# A helical minibinder against a Sphingobacterium response regulatory domain

The target is a response regulatory domain-containing protein from Sphingobacterium, and the sequence used may represent a single domain of it.

Target sequence: MDTKSKCKIVYADDAMIHHVMMKAMAQSHSLDLVYCASNGRDLINYLIEHPKTLPEVCILDLHMPILNGIETAKIVRDKFPSIRIFGLTSSSDESERIEMLAGGVEQIFSKEDMSALLQQIC

Starting design, a minibinder of 71 residues: SFEEEIAEFLRQFRSFLRLPELRPYALRFAAALKEELREKYDDPEEIQDLYDRFMAVVREELARAAEEDAQ

Predicted complex (target, then binder):
Amino acid sequence: MDTKSKCKIVYADDAMIHHVMMKAMAQSHSLDLVYCASNGRDLINYLIEHPKTLPEVCILDLHMPILNGIETAKIVRDKFPSIRIFGLTSSSDESERIEMLAGGVEQIFSKEDMSALLQQIC
Amino acid sequence: SFEEEIAEFLRQFRSFLRLPELRPYALRFAAALKEELREKYDDPEEIQDLYDRFMAVVREELARAAEEDAQ
Repeated sequence: MDTKSKCKIVYADDAMIHHVMMKAMAQSHSLDLVYCASNGRDLINYLIEHPKTLPEVCILDLHMPILNGIETAKIVRDKFPSIRIFGLTSSSDESERIEMLAGGVEQIFSKEDMSALLQQIC
Repeated sequence: SFEEEIAEFLRQFRSFLRLPELRPYALRFAAALKEELREKYDDPEEIQDLYDRFMAVVREELARAAEEDAQ
């Protein structure tokens, strides 16, 4: 018995245009985008409030106010270890990318490669 | 300011549509934008004006892409 349901994902990014693009592209890739957070704190609060319906994947922008992608990844890894963490960022700063990976981010994609990310995460 | 925020929004949108990988999603981006604007703004005339400005960008960039692909 193989009951299929859409892979559940969440996304954190502080720009509304990026939320718009992720919503449209997730739909096109048959992914269940259950929440778009405006920063890392917003994302963490969502996960705390929905502990019985955790997403399978969390996608994080690096530069966000309040709690950035590096800080957020560490908290998600520590508090929600079942969630796979991916980065989606415009940053080319190598030290920041290394910190994201060290914080528990499995792989990092540039925003131009959003479609490639969505094809492989579930 | 509001107008500066909208100008930056339009710039980012146009920039994404120039990427060949994202261009096939242009109409879906516009539809998703309309829903997002309804969640952030209360004035239906303001929402429609913003949507119309974004659709103008969509039409302009798709026309440019079609012209460039023909070369």

The binder lays two helices and their connecting loop against a mostly helical face of the target. From its first helix, Phe9, Gln12, Phe13 and Phe16 gather around target Ile17. In its loop, Leu19 meets target Glu112 and Leu22 meets target Met25. From its second helix, Tyr25, Phe29, Ala32 and Leu33 cover a nonpolar strip formed by target Val20, Met21, Ala24 and Met25. Binder Arg28 makes a hydrogen bond to target Ser28, and binder Glu36 a salt bridge to target Lys23.

All structures and changes in binding described here come from computation, not from measurement. Each trial mutates the best design so far, called the parent, and is compared with it.

## Trial 1: Phe9 to Arg and Leu33 to Lys

In the parent, Phe9 rests against target Met16 and Ile17, and Leu33 against target Val20. Replacing both with positively charged residues is predicted to impair binding, and the variant cannot be placed reliably on the target. Burying charge against nonpolar side chains is a likely cost, though neither mutation is tested alone.

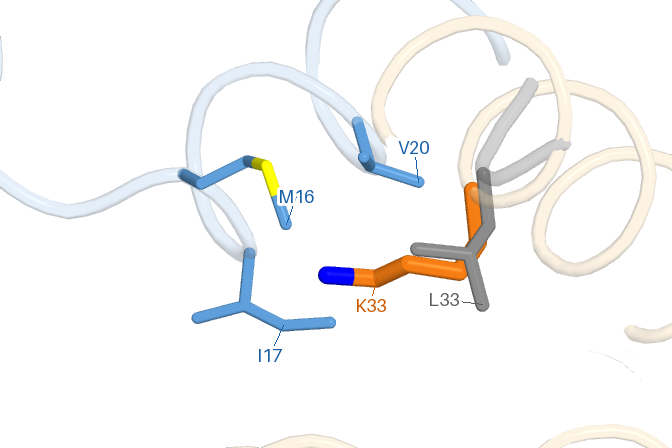
Leu33 to Lys, overlaid on the parent's pose near target Met16, Ile17 and Val20, with the old side chain gray, the new one orange and target residues blue. Here and below, any dashes link polar atoms that lie close in one sampled model; some don't hold up in repeat predictions, and the text doesn't count them.

## Trial 2: Gln12 to Ile

Gln12, on the binder's first helix, lies against target Ile17. With isoleucine there, predicted affinity decreases and the binding mode becomes uncertain. A nonpolar neighbor does not guarantee a fit: the branched side chain may suit this spot less well than flexible, polar glutamine.

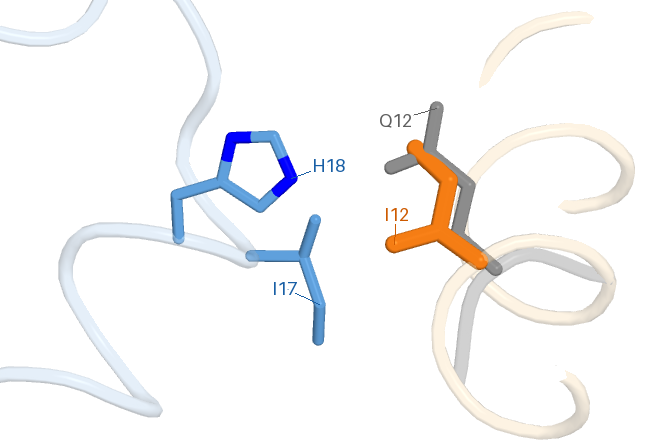
Gln12 to Ile, beside target Ile17 and His18.

## Trial 3: Tyr25 to Pro and Glu36 to Asp

Both mutations fall in the second helix, where Tyr25 touches target Met25 and Ser28, and Glu36 touches target Met16 and Val20 while pairing with Lys23. The variant ranks lower, with no dependable placement. Proline may disturb the helix, and the shorter aspartate may struggle to reach the lysine.

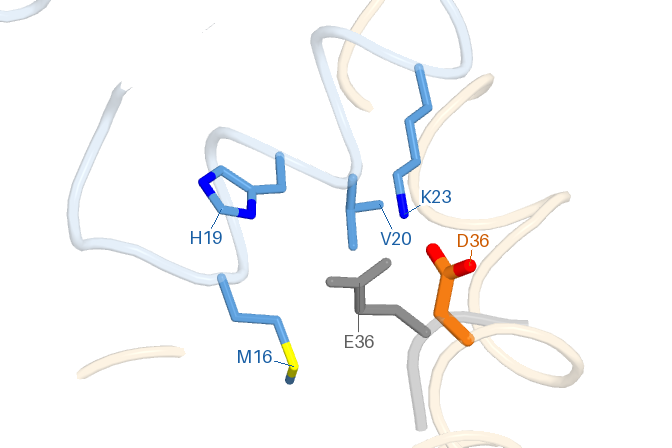
Glu36 to Asp, overlaid on the parent's pose near target Met16, Val20 and Lys23.

## Trial 4: Lys40 to Arg

Lys40, farther along the binder's second helix, only grazes target Met16. Arginine leaves computed binding about the same, and the parent stays. The new side chain sits more fully against the methionine, but this peripheral contact appears to add little.

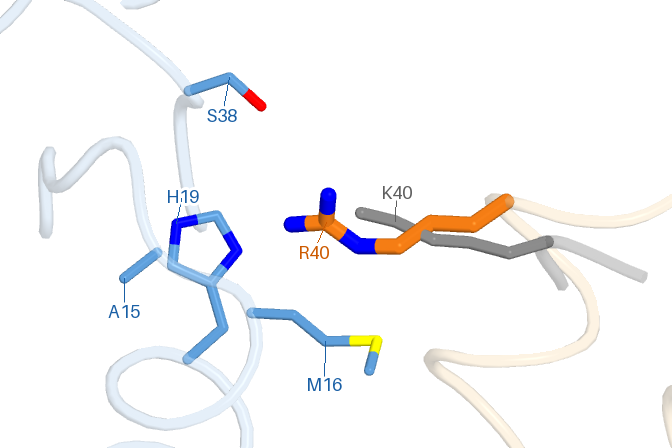
Lys40 to Arg, near target Met16 and His19.

## Trial 5: Leu37 to Phe and Glu39 to Gln

On the same helix, Leu37 brushes target Met16 and Glu39 brushes target Lys23. The double mutant ranks about level with the parent and is set aside. Phe37 settles against target Met16, while Gln39 has no lasting partner. Binder Phe29 trades target Ala24 and Met25 for Ile17 and Val20, and binder Phe13 leaves target Ile17, so gains and losses may cancel.

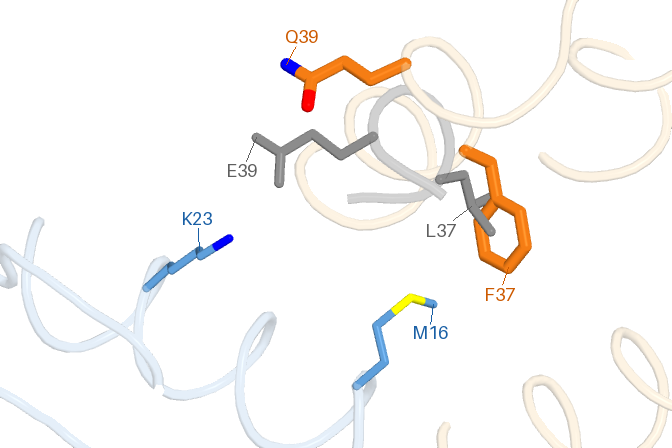
Leu37 to Phe and Glu39 to Gln, with target Met16 and Lys23.

## Trial 6: Lys40 to Gln

This mutation removes the charge from the binder lysine that skims target Met16. Predicted affinity is essentially unchanged. Glutamine makes the same glancing contact, suggesting that the charge is dispensable. Elsewhere, Phe13 parts from target Ile17 and Ala32 from target Val20, at no evident cost.

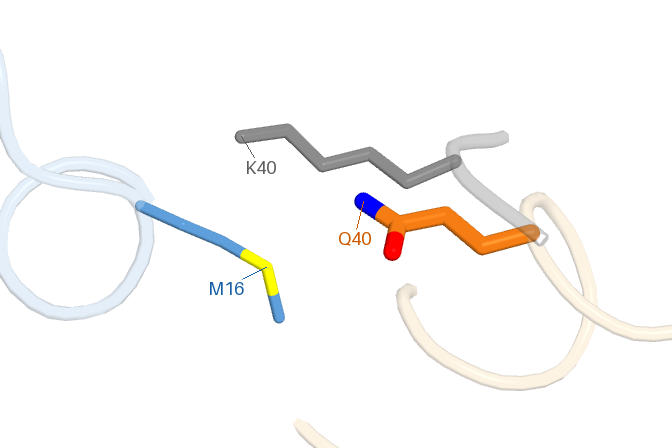
Lys40 to Gln, beside target Met16.

## Trial 7: Leu19 to His and Glu36 to Gln

Loop residue Leu19 leans on target Glu112, and Glu36 holds the salt bridge to target Lys23. By the model, the variant is about as likely to bind as the parent, which is retained. His19 keeps the loop contact, and Gln36 stays on target Met16 and Val20 while hydrogen bonding to Lys23. A neutral partner may therefore suffice for that lysine. Binder Phe16 and Ala32 lose some contacts.

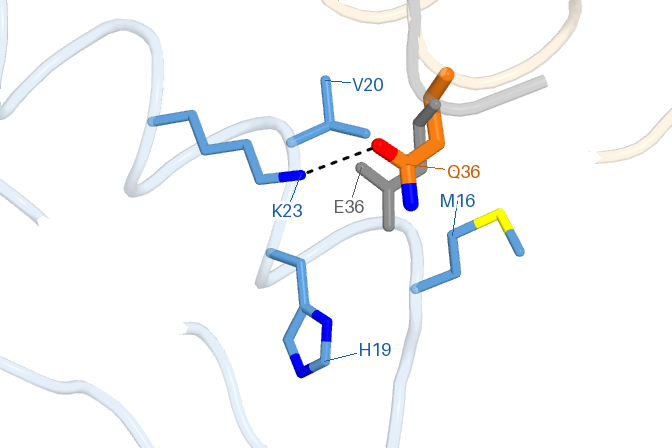
Glu36 to Gln, with target Met16, Val20 and Lys23.

## Trial 8: Phe16 to Pro and Ala32 to Ser

The ring of Phe16 spans target Ile17, His18 and Met21, while Ala32 sits by target Val20. Computed binding goes down, and no trustworthy pose emerges. Proline removes the ring and a backbone hydrogen bond donor, and serine brings a hydroxyl to a nonpolar surface. Either could be responsible.

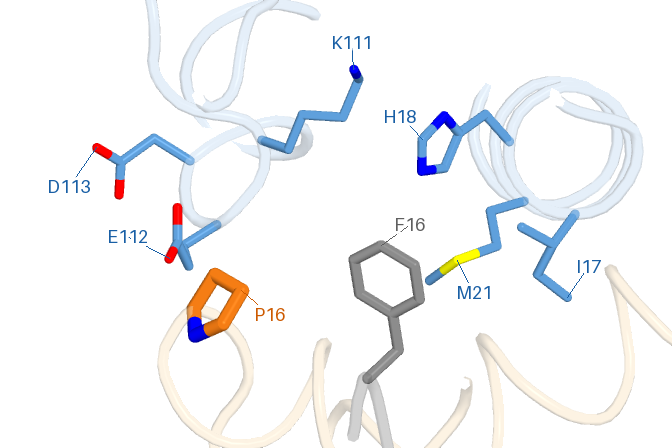
Phe16 to Pro, overlaid on the parent's pose near target Ile17, His18 and Met21.

## Trial 9: Gln12 to Lys and Phe13 to Arg

These neighbors on the binder's first helix both contact target Ile17. Making them basic yields a design that is less likely to bind, by the model, and whose position is unresolved. Two charged groups probably make a poor cover for an isoleucine.

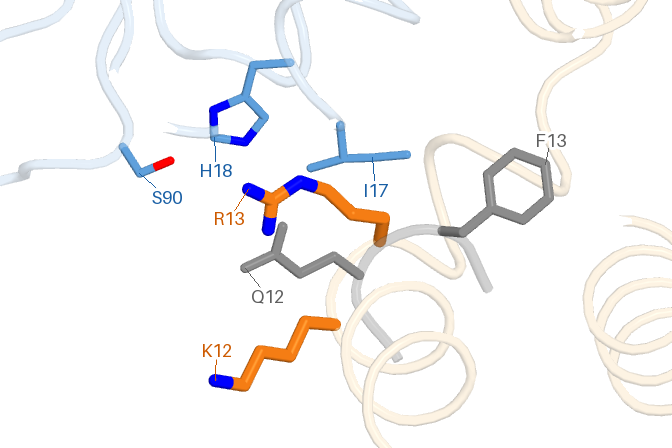
Gln12 to Lys and Phe13 to Arg, overlaid on the parent's pose near target Ile17 and His18.

## Trial 10: Gln12 to Tyr and Glu36 to Phe

Aromatic rings replace Gln12, next to target Ile17, and Glu36, next to target Met16, Val20 and Lys23. The pair is predicted to impair binding, and the complex is too uncertain to yield contacts. The rings may crowd the interface, and phenylalanine offers the lysine neither a salt bridge nor an ordinary hydrogen bond.

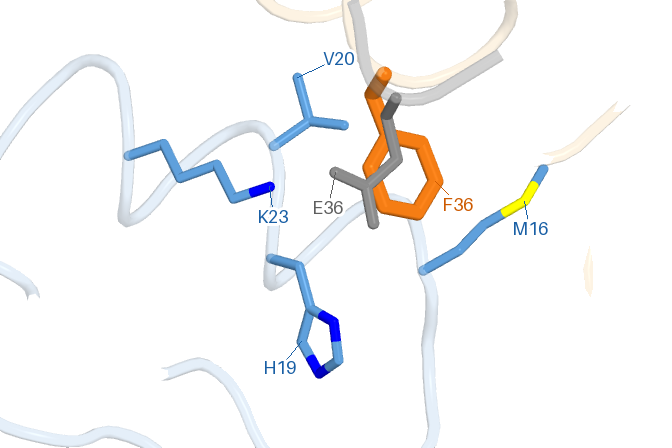
Glu36 to Phe, with target Met16, Val20 and Lys23.

## Trial 11: Ser15 to Arg and Phe16 to Tyr

The parent is still the starting design, in which Ser15 has no stable partner and Phe16 covers target Ile17, His18 and Met21. Predicted affinity increases greatly, and both mutations are carried forward.

Tyr16 preserves the ring's contacts, reaches target Lys111 and forms a hydrogen bond to target His18. Binder Tyr25 also gains a contact with target His29 and a hydrogen bond to Ser115. Arg15 makes no persistent contact in this model. Tyrosine, adding a polar bond without sacrificing packing, is thus the likelier contributor, but the trial does not separate the two.

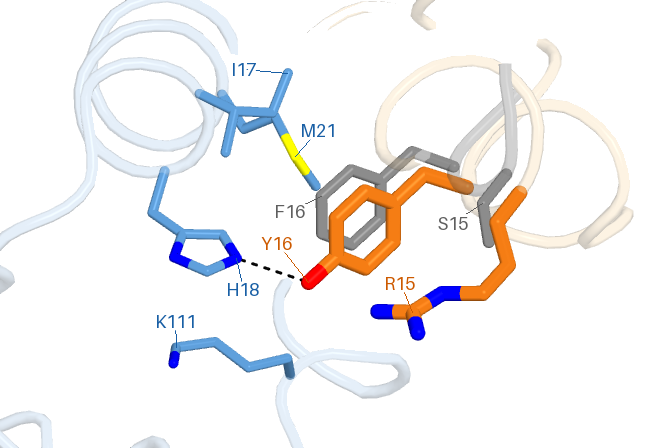
Ser15 to Arg and Phe16 to Tyr, with target Ile17, His18, Met21 and Lys111.

## Trial 12: Ala32 to Val

In the new parent, Ala32 points from the second helix toward target Val20 and Ala24. Valine is predicted to improve binding and joins the parent. It keeps both contacts and adds target Lys23, probably because its extra methyl groups fill space that alanine leaves open. Binder Glu36 shifts its packing from target Met16 to Lys23, and binder Tyr25 no longer rests on target His29.

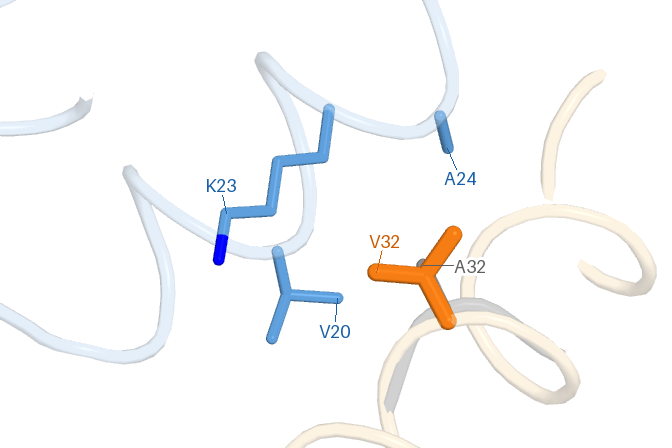
Ala32 to Val, facing target Val20, Lys23 and Ala24.

## Trial 13: Arg28 to Val and Phe29 to Leu

Arg28 touches target Ala24 and hydrogen bonds to Ser28, while binder Phe29 lies across target Met21, Ala24 and Met25. This variant ranks far lower. Val28 retains only the alanine contact, and Leu29 exchanges target Met25 for Val20. Binder Tyr25 also loses its bond to target Ser115. The smaller side chains probably cover this helix poorly, and new contacts from Arg15 to target Glu112 and from Leu37 to target Met16 do not compensate.

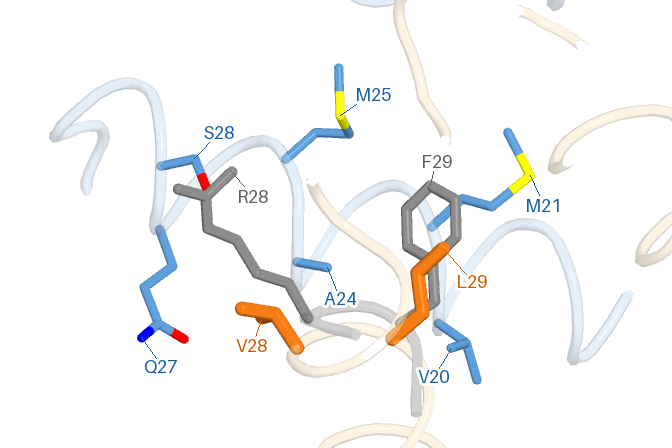
Arg28 to Val and Phe29 to Leu, with target Met21, Ala24, Met25 and Ser28.

## Trial 14: Val32 to Leu

Val32 nestles among target Val20, Lys23 and Ala24, and leucine enlarges it by one carbon. Computed binding goes down sharply. Leu32 loses target Val20, and other links fail, including Phe29 with target Met25 and Tyr25 with target Ser115. The site seems to select by size and shape: alanine underfills it, whereas leucine may push the helices apart.

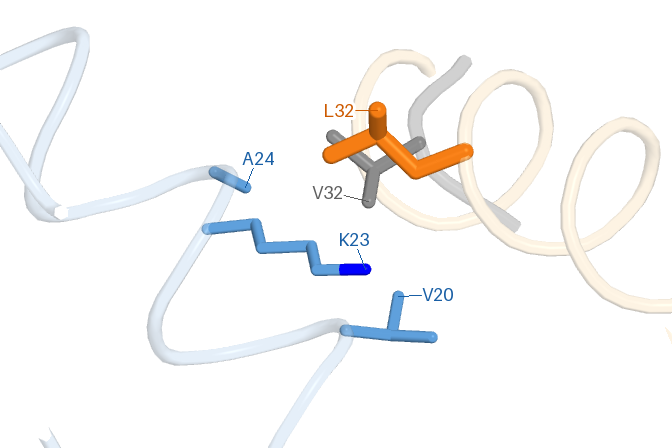
Val32 to Leu, facing target Val20, Lys23 and Ala24.

## Trial 15: Lys40 to Met

In the current parent, Lys40 lies against target Met16. Methionine makes no appreciable difference to predicted affinity and is not kept. The contact persists, and with arginine and glutamine also neutral in effect, this position appears tolerant of long, flexible side chains.

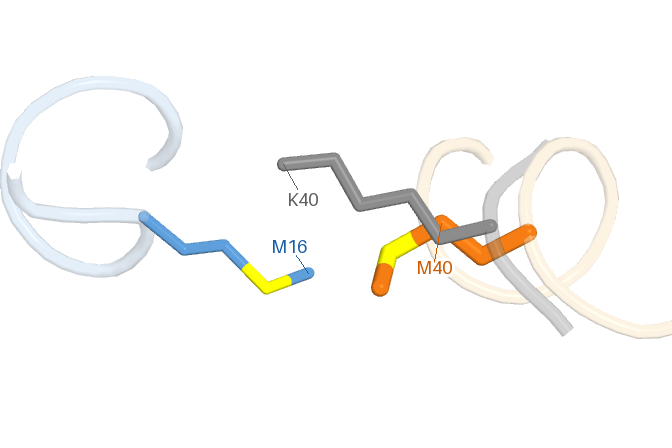
Lys40 to Met, beside target Met16.

## Trial 16: Phe13 to Tyr and Leu33 to His

Phe13 contacts target Ile17, and Leu33 contacts target Val20. With these more polar replacements the design is much less likely to bind, by the model, and its placement is unreliable. The hydroxyl or the imidazole may be buried without a partner, unlike binder Tyr16, which has target His18 within reach.

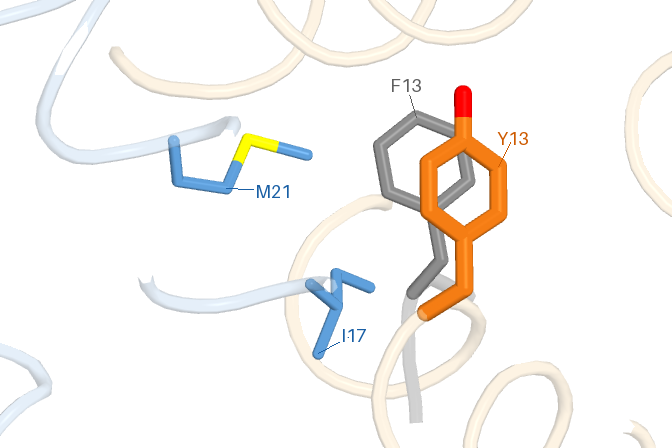
Phe13 to Tyr, near target Ile17 and Met21.

## Trial 17: Tyr16 to Asp and Tyr25 to Leu

Tyr16 engages target Ile17, His18, Met21 and Lys111. Binder Tyr25 rests on target Met25 and Ser28, with hydrogen bonds to His29 and Ser115. Replacing both is predicted to impair binding severely. Asp16 finds no stable contact, Leu25 scarcely reaches target Ser28, and the binder shifts, moving its Phe9 onto target Met21 and Met25. The two rings plausibly help hold it in register.

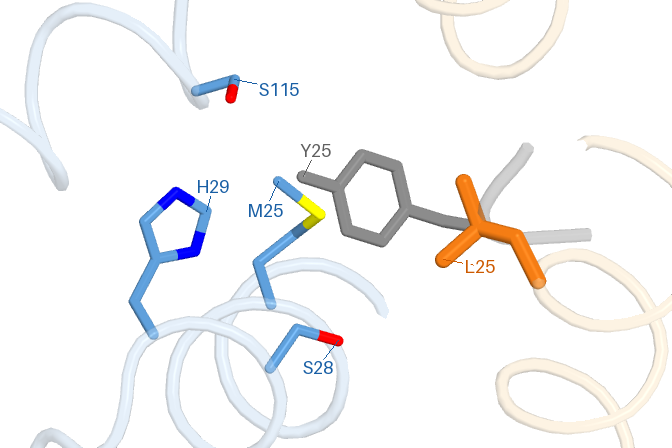
Tyr25 to Leu in the double mutant, with target Met25, Ser28, His29 and Ser115.

## Trial 18: Tyr25 to Leu

Here Tyr16 stays, and only the tyrosine facing target Met25, Ser28, His29 and Ser115 changes. Predicted affinity again decreases steeply. Leu25 touches only the methionine, while binder Arg28 loses its bond to target Ser28 and binder Phe29 slips off target Met25. Tyrosine appears to support its neighbors as well as making contacts that leucine cannot.

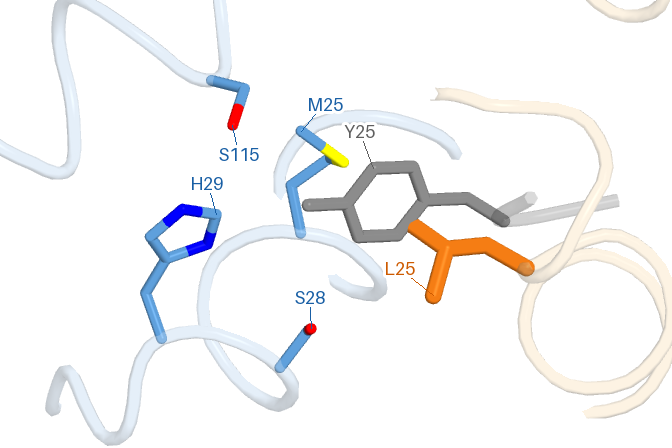
Tyr25 to Leu alone, with target Met25, Ser28, His29 and Ser115.

## Trial 19: Phe13 to Leu and Leu33 to Phe

Phe13, on target Ile17, and Leu33, on target Val20, exchange side chains. The variant ranks higher and becomes the parent. Leu13 still meets target Ile17, while Phe33 covers target Met16 as well as Val20. Moving the ring may distribute nonpolar bulk more effectively, though neither mutation is isolated. Binder Tyr25 loses its hydrogen bond to target Ser115, which suggests that this bond is not essential.

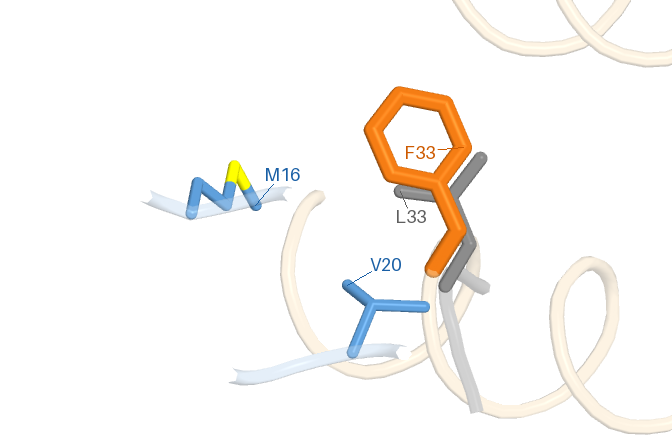
Leu33 to Phe, with target Met16 and Val20.

## The resulting design

The best design of the series: SFEEEIAEFLRQLRRYLRLPELRPYALRFAAVFKEELREKYDDPEEIQDLYDRFMAVVREELARAAEEDAQ

It carries Phe13 to Leu, Ser15 to Arg, Phe16 to Tyr, Ala32 to Val and Leu33 to Phe. Its predicted binding is far better than that of the start, and its interface is modelled with confidence. In this complex Arg15 forms a salt bridge with target Glu112, so it may contribute after all, while Tyr25 retains only its contact with target Met25.

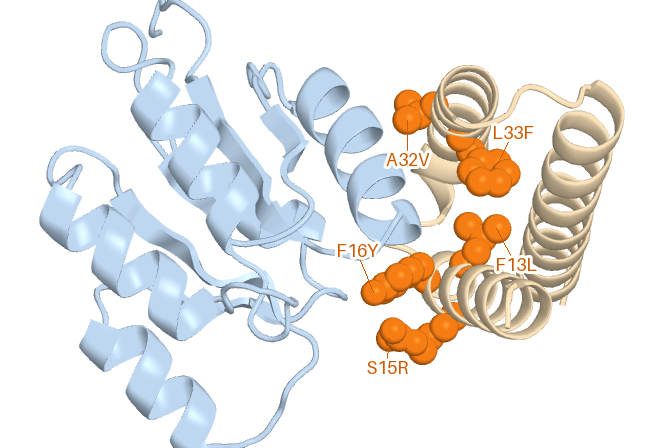
The whole final complex, with the target pale blue, the binder pale orange and side chains that differ from the start as orange spheres.

## What this target wants from a binder

The predictions favor a closely fitted nonpolar cover over target Met16, Ile17, Val20, Met21, Ala24 and Met25. The binder supplies it with Phe9, Leu13, Phe29 and Phe33, and with valine at position 32, where alanine seems too small and leucine too long. They also favor tyrosine at binder position 16, which can bond to target His18, and at position 25, where leucine is a poor substitute.

Around this core, the favored binder residues are polar: Gln12, Arg15 near target Glu112, Arg28 facing target Ser28, and glutamate or glutamine at position 36 facing target Lys23. Changes at binder position 40 offer little. The predictions argue against charged or polar groups in the nonpolar core, prolines in the contact helices and excess bulk at position 32, although the first two warnings rest on paired mutations.